Scientist: The target is a DUF2007 domain-containing protein from the TACK group: MEVILYVKRENAEKLRNILLKDEVVSKANVIFKDAETMDKEGFYIRVMGDEEQCKKAIELSKDLAEEVTGEEREKILEIMRKEDEEMLSGFSGVFR

The starting antibody Fv, numbered sequentially along each chain, is: VH: QVQLVQSGAEVKKPGSSVKVSCKASGGTYNYRIDHWVRQAPGQGLEYLGYILDQLGKINYNEKFKGRVTITADKSTSTAYMELSSLRSEDTAVYYCARLEYSYDYPGEYYWGQGTMVTVSS VL: DVVMTQSPLSLPVTLGQPASISCRSSQSLVNDTGNTLLSWFQQRPGQSPRRLIFKVSNRDSGVPDRFSGSGSGTDFTLKISRVEAEDVGVYYCMQSMENPYTFGQGTKLEIK

Here is the predicted structure of the unmutated complex.
Amino acid sequence: MEVILYVKRENAEKLRNILLKDEVVSKANVIFKDAETMDKEGFYIRVMGDEEQCKKAIELSKDLAEEVTGEEREKILEIMRKEDEEMLSGFSGVFR
Amino acid sequence: QVQLVQSGAEVKKPGSSVKVSCKASGGTYNYRIDHWVRQAPGQGLEYLGYILDQLGKINYNEKFKGRVTITADKSTSTAYMELSSLRSEDTAVYYCARLEYSYDYPGEYYWGQGTMVTVSS
Amino acid sequence: DVVMTQSPLSLPVTLGQPASISCRSSQSLVNDTGNTLLSWFQQRPGQSPRRLIFKVSNRDSGVPDRFSGSGSGTDFTLKISRVEAEDVGVYYCMQSMENPYTFGQGTKLEIK
């Protein structure tokens, strides 16, 4: 299960600490990507885990970040998955 | 500079199994791709497979026909390669290579020192 | 499996002279985004392998600029403009277009 969050740069470090210190969410995969890839200020946060972990990540972030849905979610996930494939294509460390 | 530390050399009998570990100090939440490569004495490199556990991605060289199992433990930042039904031709140095990456940081590969596995009767 | 064929397999070179290593793949290494998935590795005596070049011509961090890669499709070349004593070792090309990833046989570079 995957949830995408968006956080403005001024709140990013605070939200990072909240998510990584939580006993439930910290056991999920929580990965930041600069939103410059979508011409936006701030970061996208990809949370990959079970339903409880993802649901709690949304709840903990509600005052600092927004859940990304619809077409924007699909666009950023496509970018992230393409980057994952390039990393998996053998010893290639090419970064986009 | 960060380097991976592999488990120590092993001497095994044919038909047994070996499990090699590969660990870095300090954990991160970055993605980790662990590759396994081996090198028989005086020979070239042979690819065994990779794991990216965070995305549930595992790939094996089909030559090994299910004898190889690659796993990872996020809590200890350790990857494992287990080779079963050992044969004399499995005598080799086994290397792990790790990429830790985020979408904003171009990663570098770090290599373990190698683990000599000797299979003899 | 994709077969990677290197030439020569043994390469004695005079210190300070250029060296050139050829690699040929049994099929195209170009993926659906136009990237060519060919890498070069160096293994110094008694050491683990080290990646030098990825995607044909991109040097890894810390790799001297005397190393260069070129080629396209199925034919690739690693060049060392001026061989240094530290360049002694075995050089491998590797494809990552198709599973399993496969290496060339290796080219042993020696100072004569």

Colleague: Every structure and outcome here comes from prediction, not from measurement.

Scientist: The first trial is heavy p.Tyr103Phe + heavy p.Tyr109His. What do those tyrosines touch, and what happens?

Colleague: Heavy Tyr103 lies against target Ile31, Lys33, Met80 and Glu83 and hydrogen-bonds to Arg46 and Asp84, while heavy Tyr109 meets target Phe91. Predicted affinity falls sharply, and no reliable pose emerges. Losing the hydrogen-bonding hydroxyl may be costly, though either substitution could be responsible.

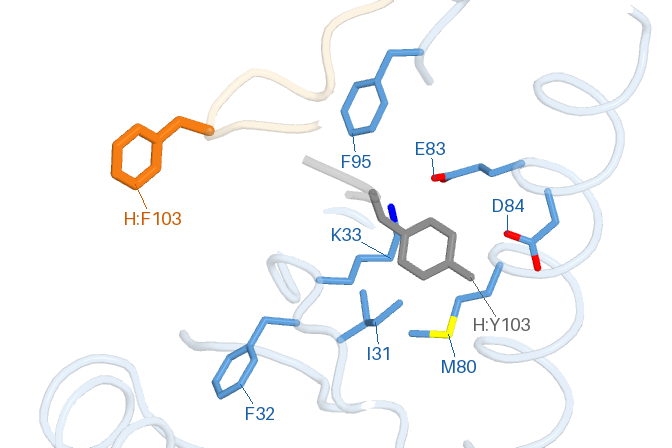
Heavy p.Tyr103Phe is overlaid on the earlier pose near target Ile31, Lys33 and Asp84, with the old side chain gray, the new one orange and target residues blue. These views use one predicted model apiece and draw its polar contacts as dashes; the text counts only contacts that most of the models share.

Scientist: Heavy His35 touches target Gly90 and shares Phe91 with heavy Tyr109. What about heavy p.His35Met + heavy p.Tyr109Trp?

Colleague: This variant is more likely to bind, by the model, and becomes the current lead. Both new residues contact target Phe91, as heavy Tyr50 and light Tyr101 now do, while heavy Tyr47 and Trp111 let go. A more hydrophobic pocket probably suits that ring.

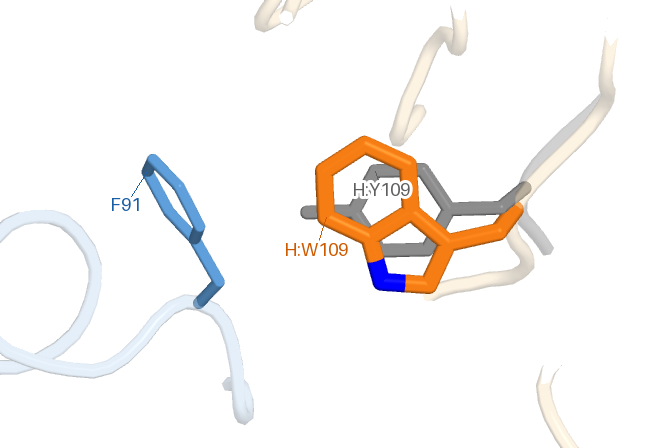
Heavy p.Tyr109Trp appears beside target Phe91, with the old binder overlaid on the new pose.

Scientist: And heavy p.Tyr105Phe + light p.Asn31Asp?

Colleague: Heavy Tyr105 only grazes target Phe95, and light Asn31 brushes target Glu86 and Ser89. Predicted affinity falls steeply. Heavy Phe105 skims target Val94, and light Asp31 hydrogen-bonds to target Ser89. Those contacts don't explain the drop, though repulsion from target Glu86 might contribute.

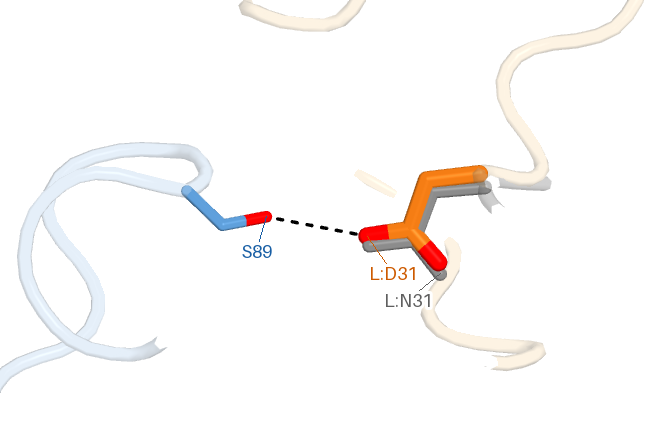
Light p.Asn31Asp is shown with target Ser89, the old binder superimposed on the new pose.

Scientist: Heavy Leu55 rests on target Asp84, and light Leu37 on target Gly90. How does heavy p.Leu55Gly + light p.Leu37Phe fare?

Colleague: The model makes it far less likely to bind and cannot place it with confidence. Glycine removes a packing side chain, and phenylalanine may crowd the target helix.

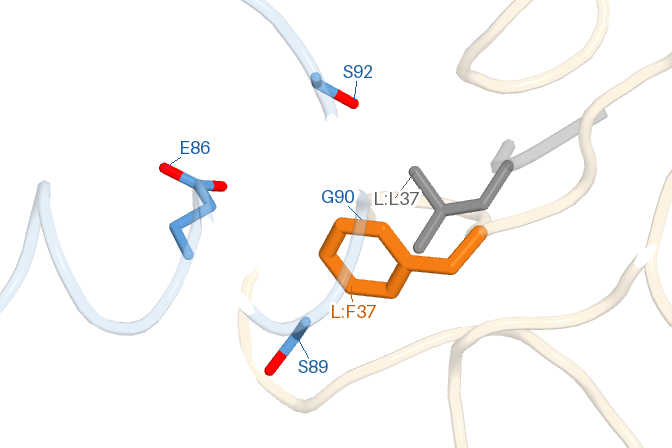
Light p.Leu37Phe is drawn near target Glu86, Ser89, Gly90 and Ser92.

Scientist: What follows from heavy p.Tyr101Phe + heavy p.Pro106Asn?

Colleague: Heavy Tyr101 contacts target Met87, and heavy Pro106 contacts target Phe95. Predicted affinity falls a long way, leaving no dependable pose. Proline may help hold the shape of CDR-H3, but its role isn't isolated.

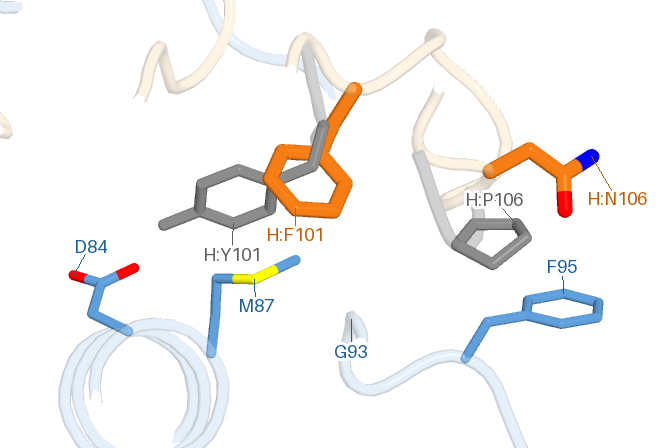
Heavy p.Tyr101Phe + heavy p.Pro106Asn is overlaid on the earlier pose near target Met87 and Phe95.

Scientist: Heavy Tyr50 sits against target Leu88 and Phe91, and heavy Leu99 also meets that ring. What does heavy p.Tyr50Asn + heavy p.Leu99Tyr do?

Colleague: Binding becomes much less likely, by the model, and the pose is uncertain. Removing one aromatic wall while enlarging another side chain plausibly spoils the pocket for target Phe91.

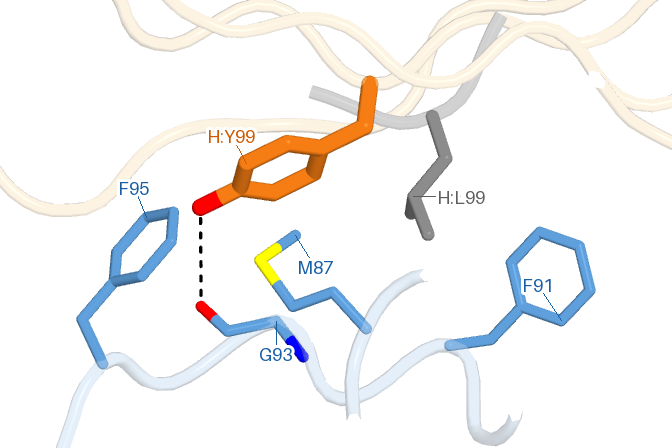
Heavy p.Leu99Tyr appears among target Met87, Phe91, Gly93 and Phe95.

Scientist: How about heavy p.Tyr31His + heavy p.Asp104Lys?

Colleague: Heavy Tyr31 touches target Ile31 and Met48 and hydrogen-bonds to Arg46. Heavy Asp104 meets target Lys33 and Asp34, bonding to the latter's backbone. Predicted affinity falls greatly, without a trustworthy pose. Histidine may not reach as far as tyrosine, and the new lysine could repel target Lys33.

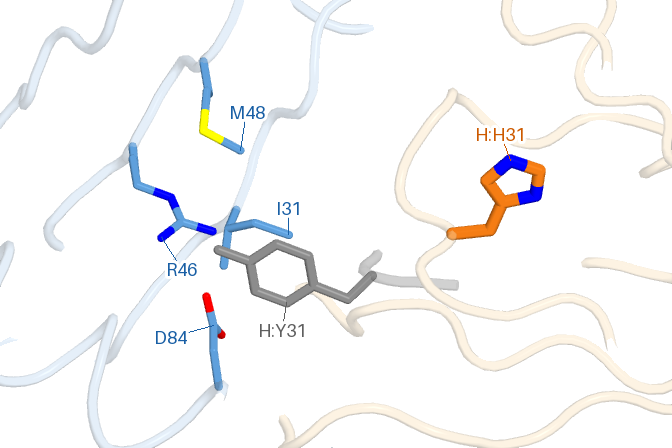
Heavy p.Tyr31His is shown with target Ile31, Arg46, Met48 and Asp84.

Scientist: In the current lead, heavy Leu99 contacts target Phe91 and heavy Tyr101 contacts target Met87. What of heavy p.Leu99Met + heavy p.Tyr101Trp?

Colleague: Predicted affinity is about unchanged, so the current lead stays. Both new residues touch target Met87, and the tryptophan also reaches target Asp84. Flexible methionine and another aromatic ring seem to supply comparable packing.

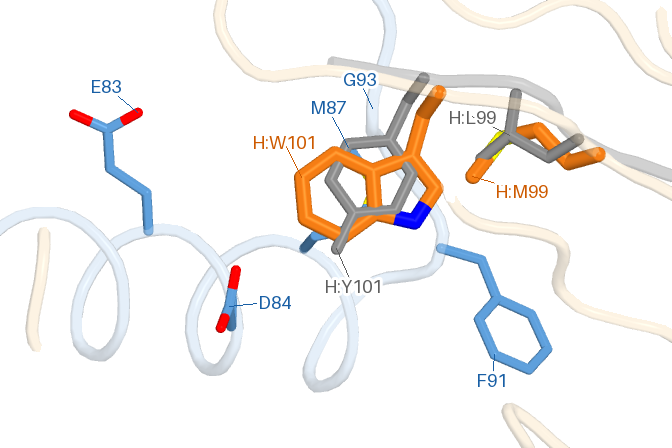
Heavy p.Leu99Met + heavy p.Tyr101Trp is drawn near target Asp84, Met87 and Phe91.

Scientist: And heavy p.Ile33Leu + light p.Leu37Val?

Colleague: Heavy Ile33 lies against target Met87 and Phe91, and light Leu37 against target Gly90. Predicted affinity rises, making this the current lead. Heavy Leu33 keeps the same partners, while light Val37 touches target Ser89 as well as Gly90. The reshaped side chains may fit the helix end more closely, though neither can be credited alone.

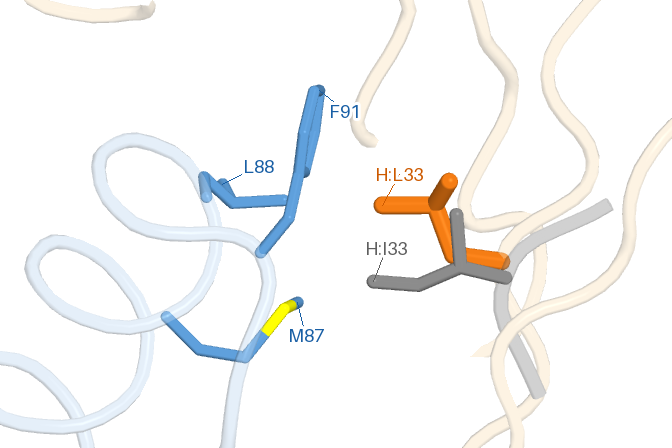
Heavy p.Ile33Leu appears beside target Met87, Leu88 and Phe91.

Scientist: Heavy Asn30 just brushes target Ile31, and heavy Leu99 now rests on target Met87. What happens with heavy p.Asn30Phe + heavy p.Leu99Val?

Colleague: It is far less likely to bind, by the model. The pose shifts, with heavy Phe30 grazing target Val30 and Ile31 and heavy Val99 meeting target Phe95. Heavy Lys57 loses its salt bridge to target Glu85. Short, branched valine may fill leucine's space poorly.

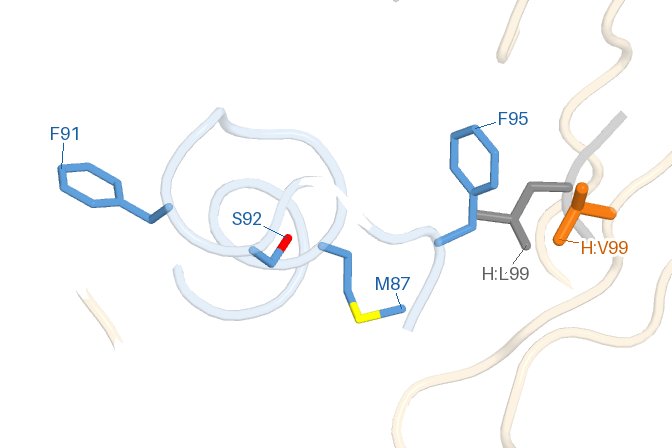
Heavy p.Leu99Val is shown among target Met87, Phe91, Ser92 and Phe95.

Scientist: What about heavy p.Pro106Ser + light p.Met94Phe?

Colleague: Here heavy Pro106 has only faint contact with target Ser92, Gly93 and Val94, while light Met94 presses on target Phe91. Predicted affinity falls sharply, and no convincing pose remains. A rigid ring could crowd the pocket, or losing proline could loosen the loop.

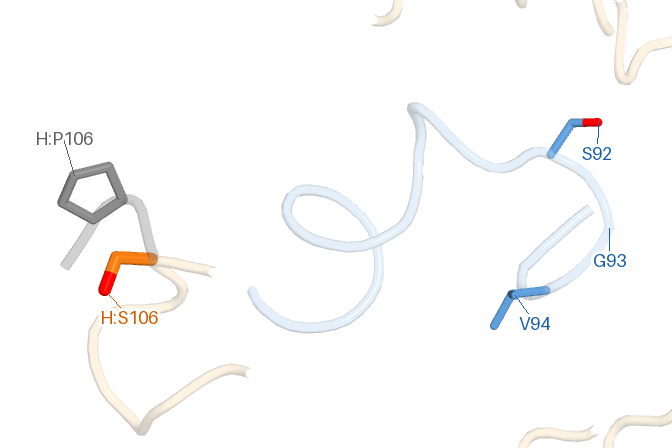
Heavy p.Pro106Ser is drawn with target Ser92, Gly93 and Val94.

Scientist: Heavy Tyr101 still touches target Met87, and light Val37 touches target Ser89 and Gly90. How does heavy p.Tyr101Leu + light p.Val37Asn do?

Colleague: By the model it is more likely to bind, and it becomes the current lead. Heavy Leu101 contacts target Met87 and Ser92, and light Asn37 contacts target Ser89. Heavy Tyr31 and Tyr103 also reach target Met87, and heavy Pro106 regains target Phe95. The smaller leucine may let its neighbours close in.

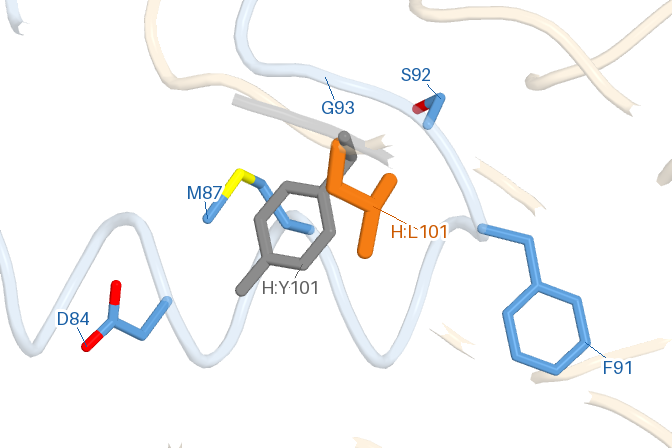
Heavy p.Tyr101Leu appears near target Met87, Phe91 and Ser92.

Scientist: And heavy p.Tyr29Asp + light p.Phe54Tyr?

Colleague: Heavy Tyr29 leans on target Arg16 and Leu20, and light Phe54, in the framework, on target Ser92. Predicted affinity falls steeply. In a different pose, heavy Asp29 hydrogen-bonds through its backbone to target Ala28 and Asn29, while light Tyr54 finds no stable partner. Aspartate probably cannot replace the ring's packing against that helix.

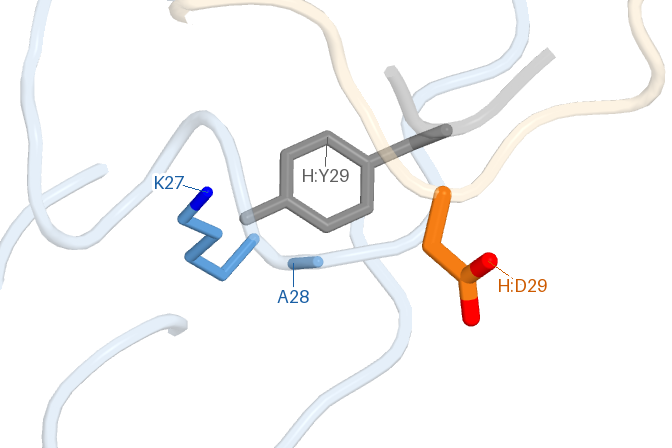
Heavy p.Tyr29Asp is shown with target Lys27 and Ala28, the old binder overlaid on the new pose.

Scientist: Heavy Leu55 meets target Asp84, and light Lys55 hydrogen-bonds to target Ser92. What comes of heavy p.Leu55Tyr + light p.Lys55His?

Colleague: The model finds binding much less likely and settles on no clear pose. Tyrosine may be too bulky there, or histidine too short to keep the hydrogen bond.

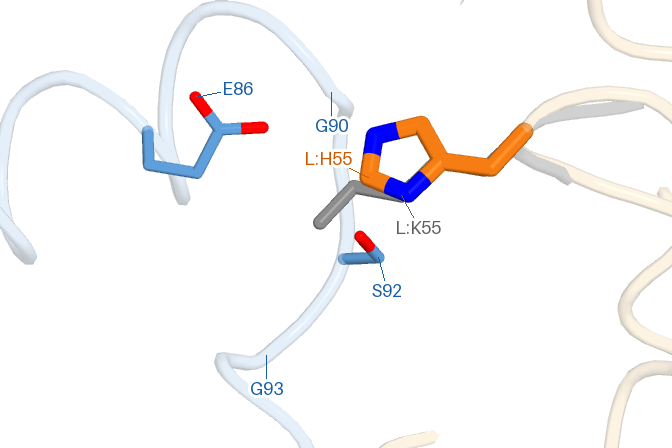
Light p.Lys55His is superimposed on the earlier pose near target Glu86, Gly90 and Ser92.

Scientist: How about light p.Asn31Tyr + light p.Asn37Leu, both in CDR-L1?

Colleague: Light Asn31 now hydrogen-bonds to target Glu86, and light Asn37 touches target Ser89. Predicted affinity falls. Light Tyr31 only skims target Ser89, and light Leu37 meets target Gly90. The bond to target Glu86 disappears, along with those from light Thr33 and Asn35, so a broken polar network is a likely cause.

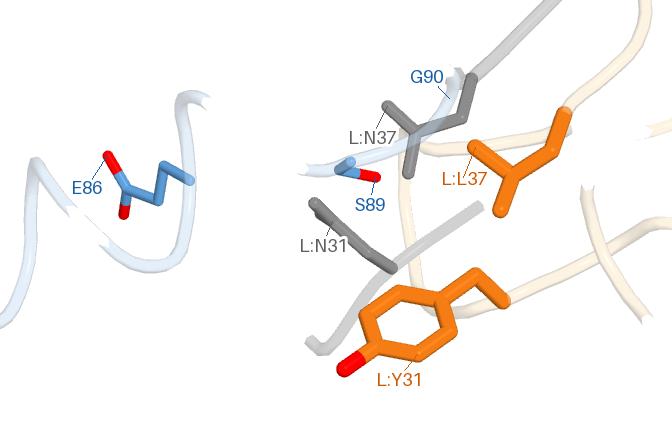
Light p.Asn31Tyr + light p.Asn37Leu is drawn beside target Glu86, Ser89 and Gly90.

Scientist: Heavy Leu99 contacts target Phe91 in the current lead, and heavy Ser102 grazes target Met87, Gly93 and Val94. What does heavy p.Leu99Phe + heavy p.Ser102Asn give?

Colleague: A large fall in predicted affinity. The pose moves, heavy Phe99 has no lasting target contact, and heavy Asn102 merely brushes target Met87. Heavy Tyr50 also loses target Leu88. As with tyrosine earlier, a ring may fit poorly at heavy position 99.

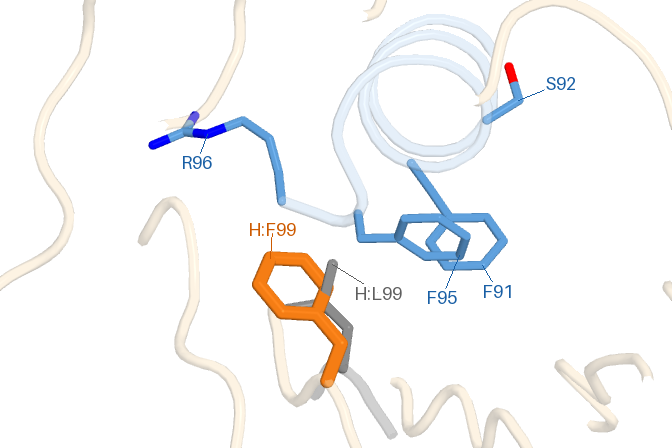
Heavy p.Leu99Phe appears with target Phe91, Ser92, Phe95 and Arg96.

Scientist: Which variant ranks highest overall?

Colleague: The current lead, which is far more likely to bind than the start, by the model. It carries heavy p.Ile33Leu + heavy p.His35Met + heavy p.Tyr101Leu + heavy p.Tyr109Trp + light p.Leu37Asn.

Its sequence is: VH: QVQLVQSGAEVKKPGSSVKVSCKASGGTYNYRLDMWVRQAPGQGLEYLGYILDQLGKINYNEKFKGRVTITADKSTSTAYMELSSLRSEDTAVYYCARLELSYDYPGEWYWGQGTMVTVSS VL: DVVMTQSPLSLPVTLGQPASISCRSSQSLVNDTGNTNLSWFQQRPGQSPRRLIFKVSNRDSGVPDRFSGSGSGTDFTLKISRVEAEDVGVYYCMQSMENPYTFGQGTKLEIK

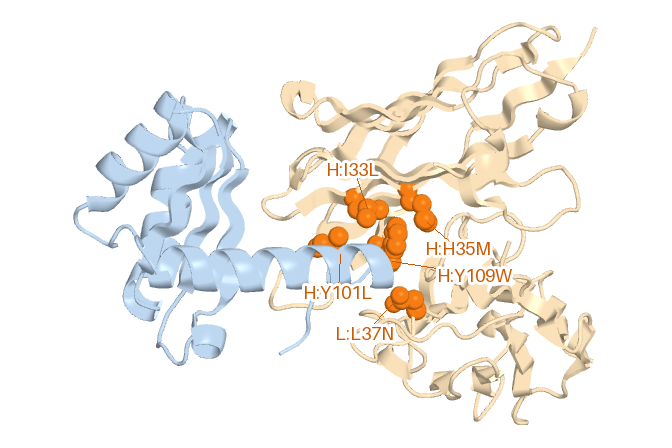
The whole final complex shows the target in pale blue, the binder in pale orange and the side chains that differ from the start as orange spheres.

Scientist: So what does this target want from a binder?

Colleague: The predictions favor a hydrophobic pocket around target Phe91, lined by heavy Leu33, Tyr50, Leu99 and Trp109 and light Met94 and Tyr101, with heavy Leu101 against target Met87. They favor tyrosines at heavy 31 and 103, which combine packing with hydrogen bonds to target Arg46 and, for the latter, target Asp84. Around these, heavy Tyr29 covers target Arg16 and Leu20, heavy Asp104 meets target Lys33, and small polar light Asn31, Thr33 and Asn35 bond to target Glu86.

They disfavor rings or valine at heavy 99, where methionine appears tolerated, as well as glycine or tyrosine at heavy 55, lysine at heavy 104, and aspartate or tyrosine at light 31. Variants lacking heavy Pro106, Tyr29, Tyr31 or Tyr103 also rank poorly. Every trial pairs two substitutions, so each single-position preference remains an inference.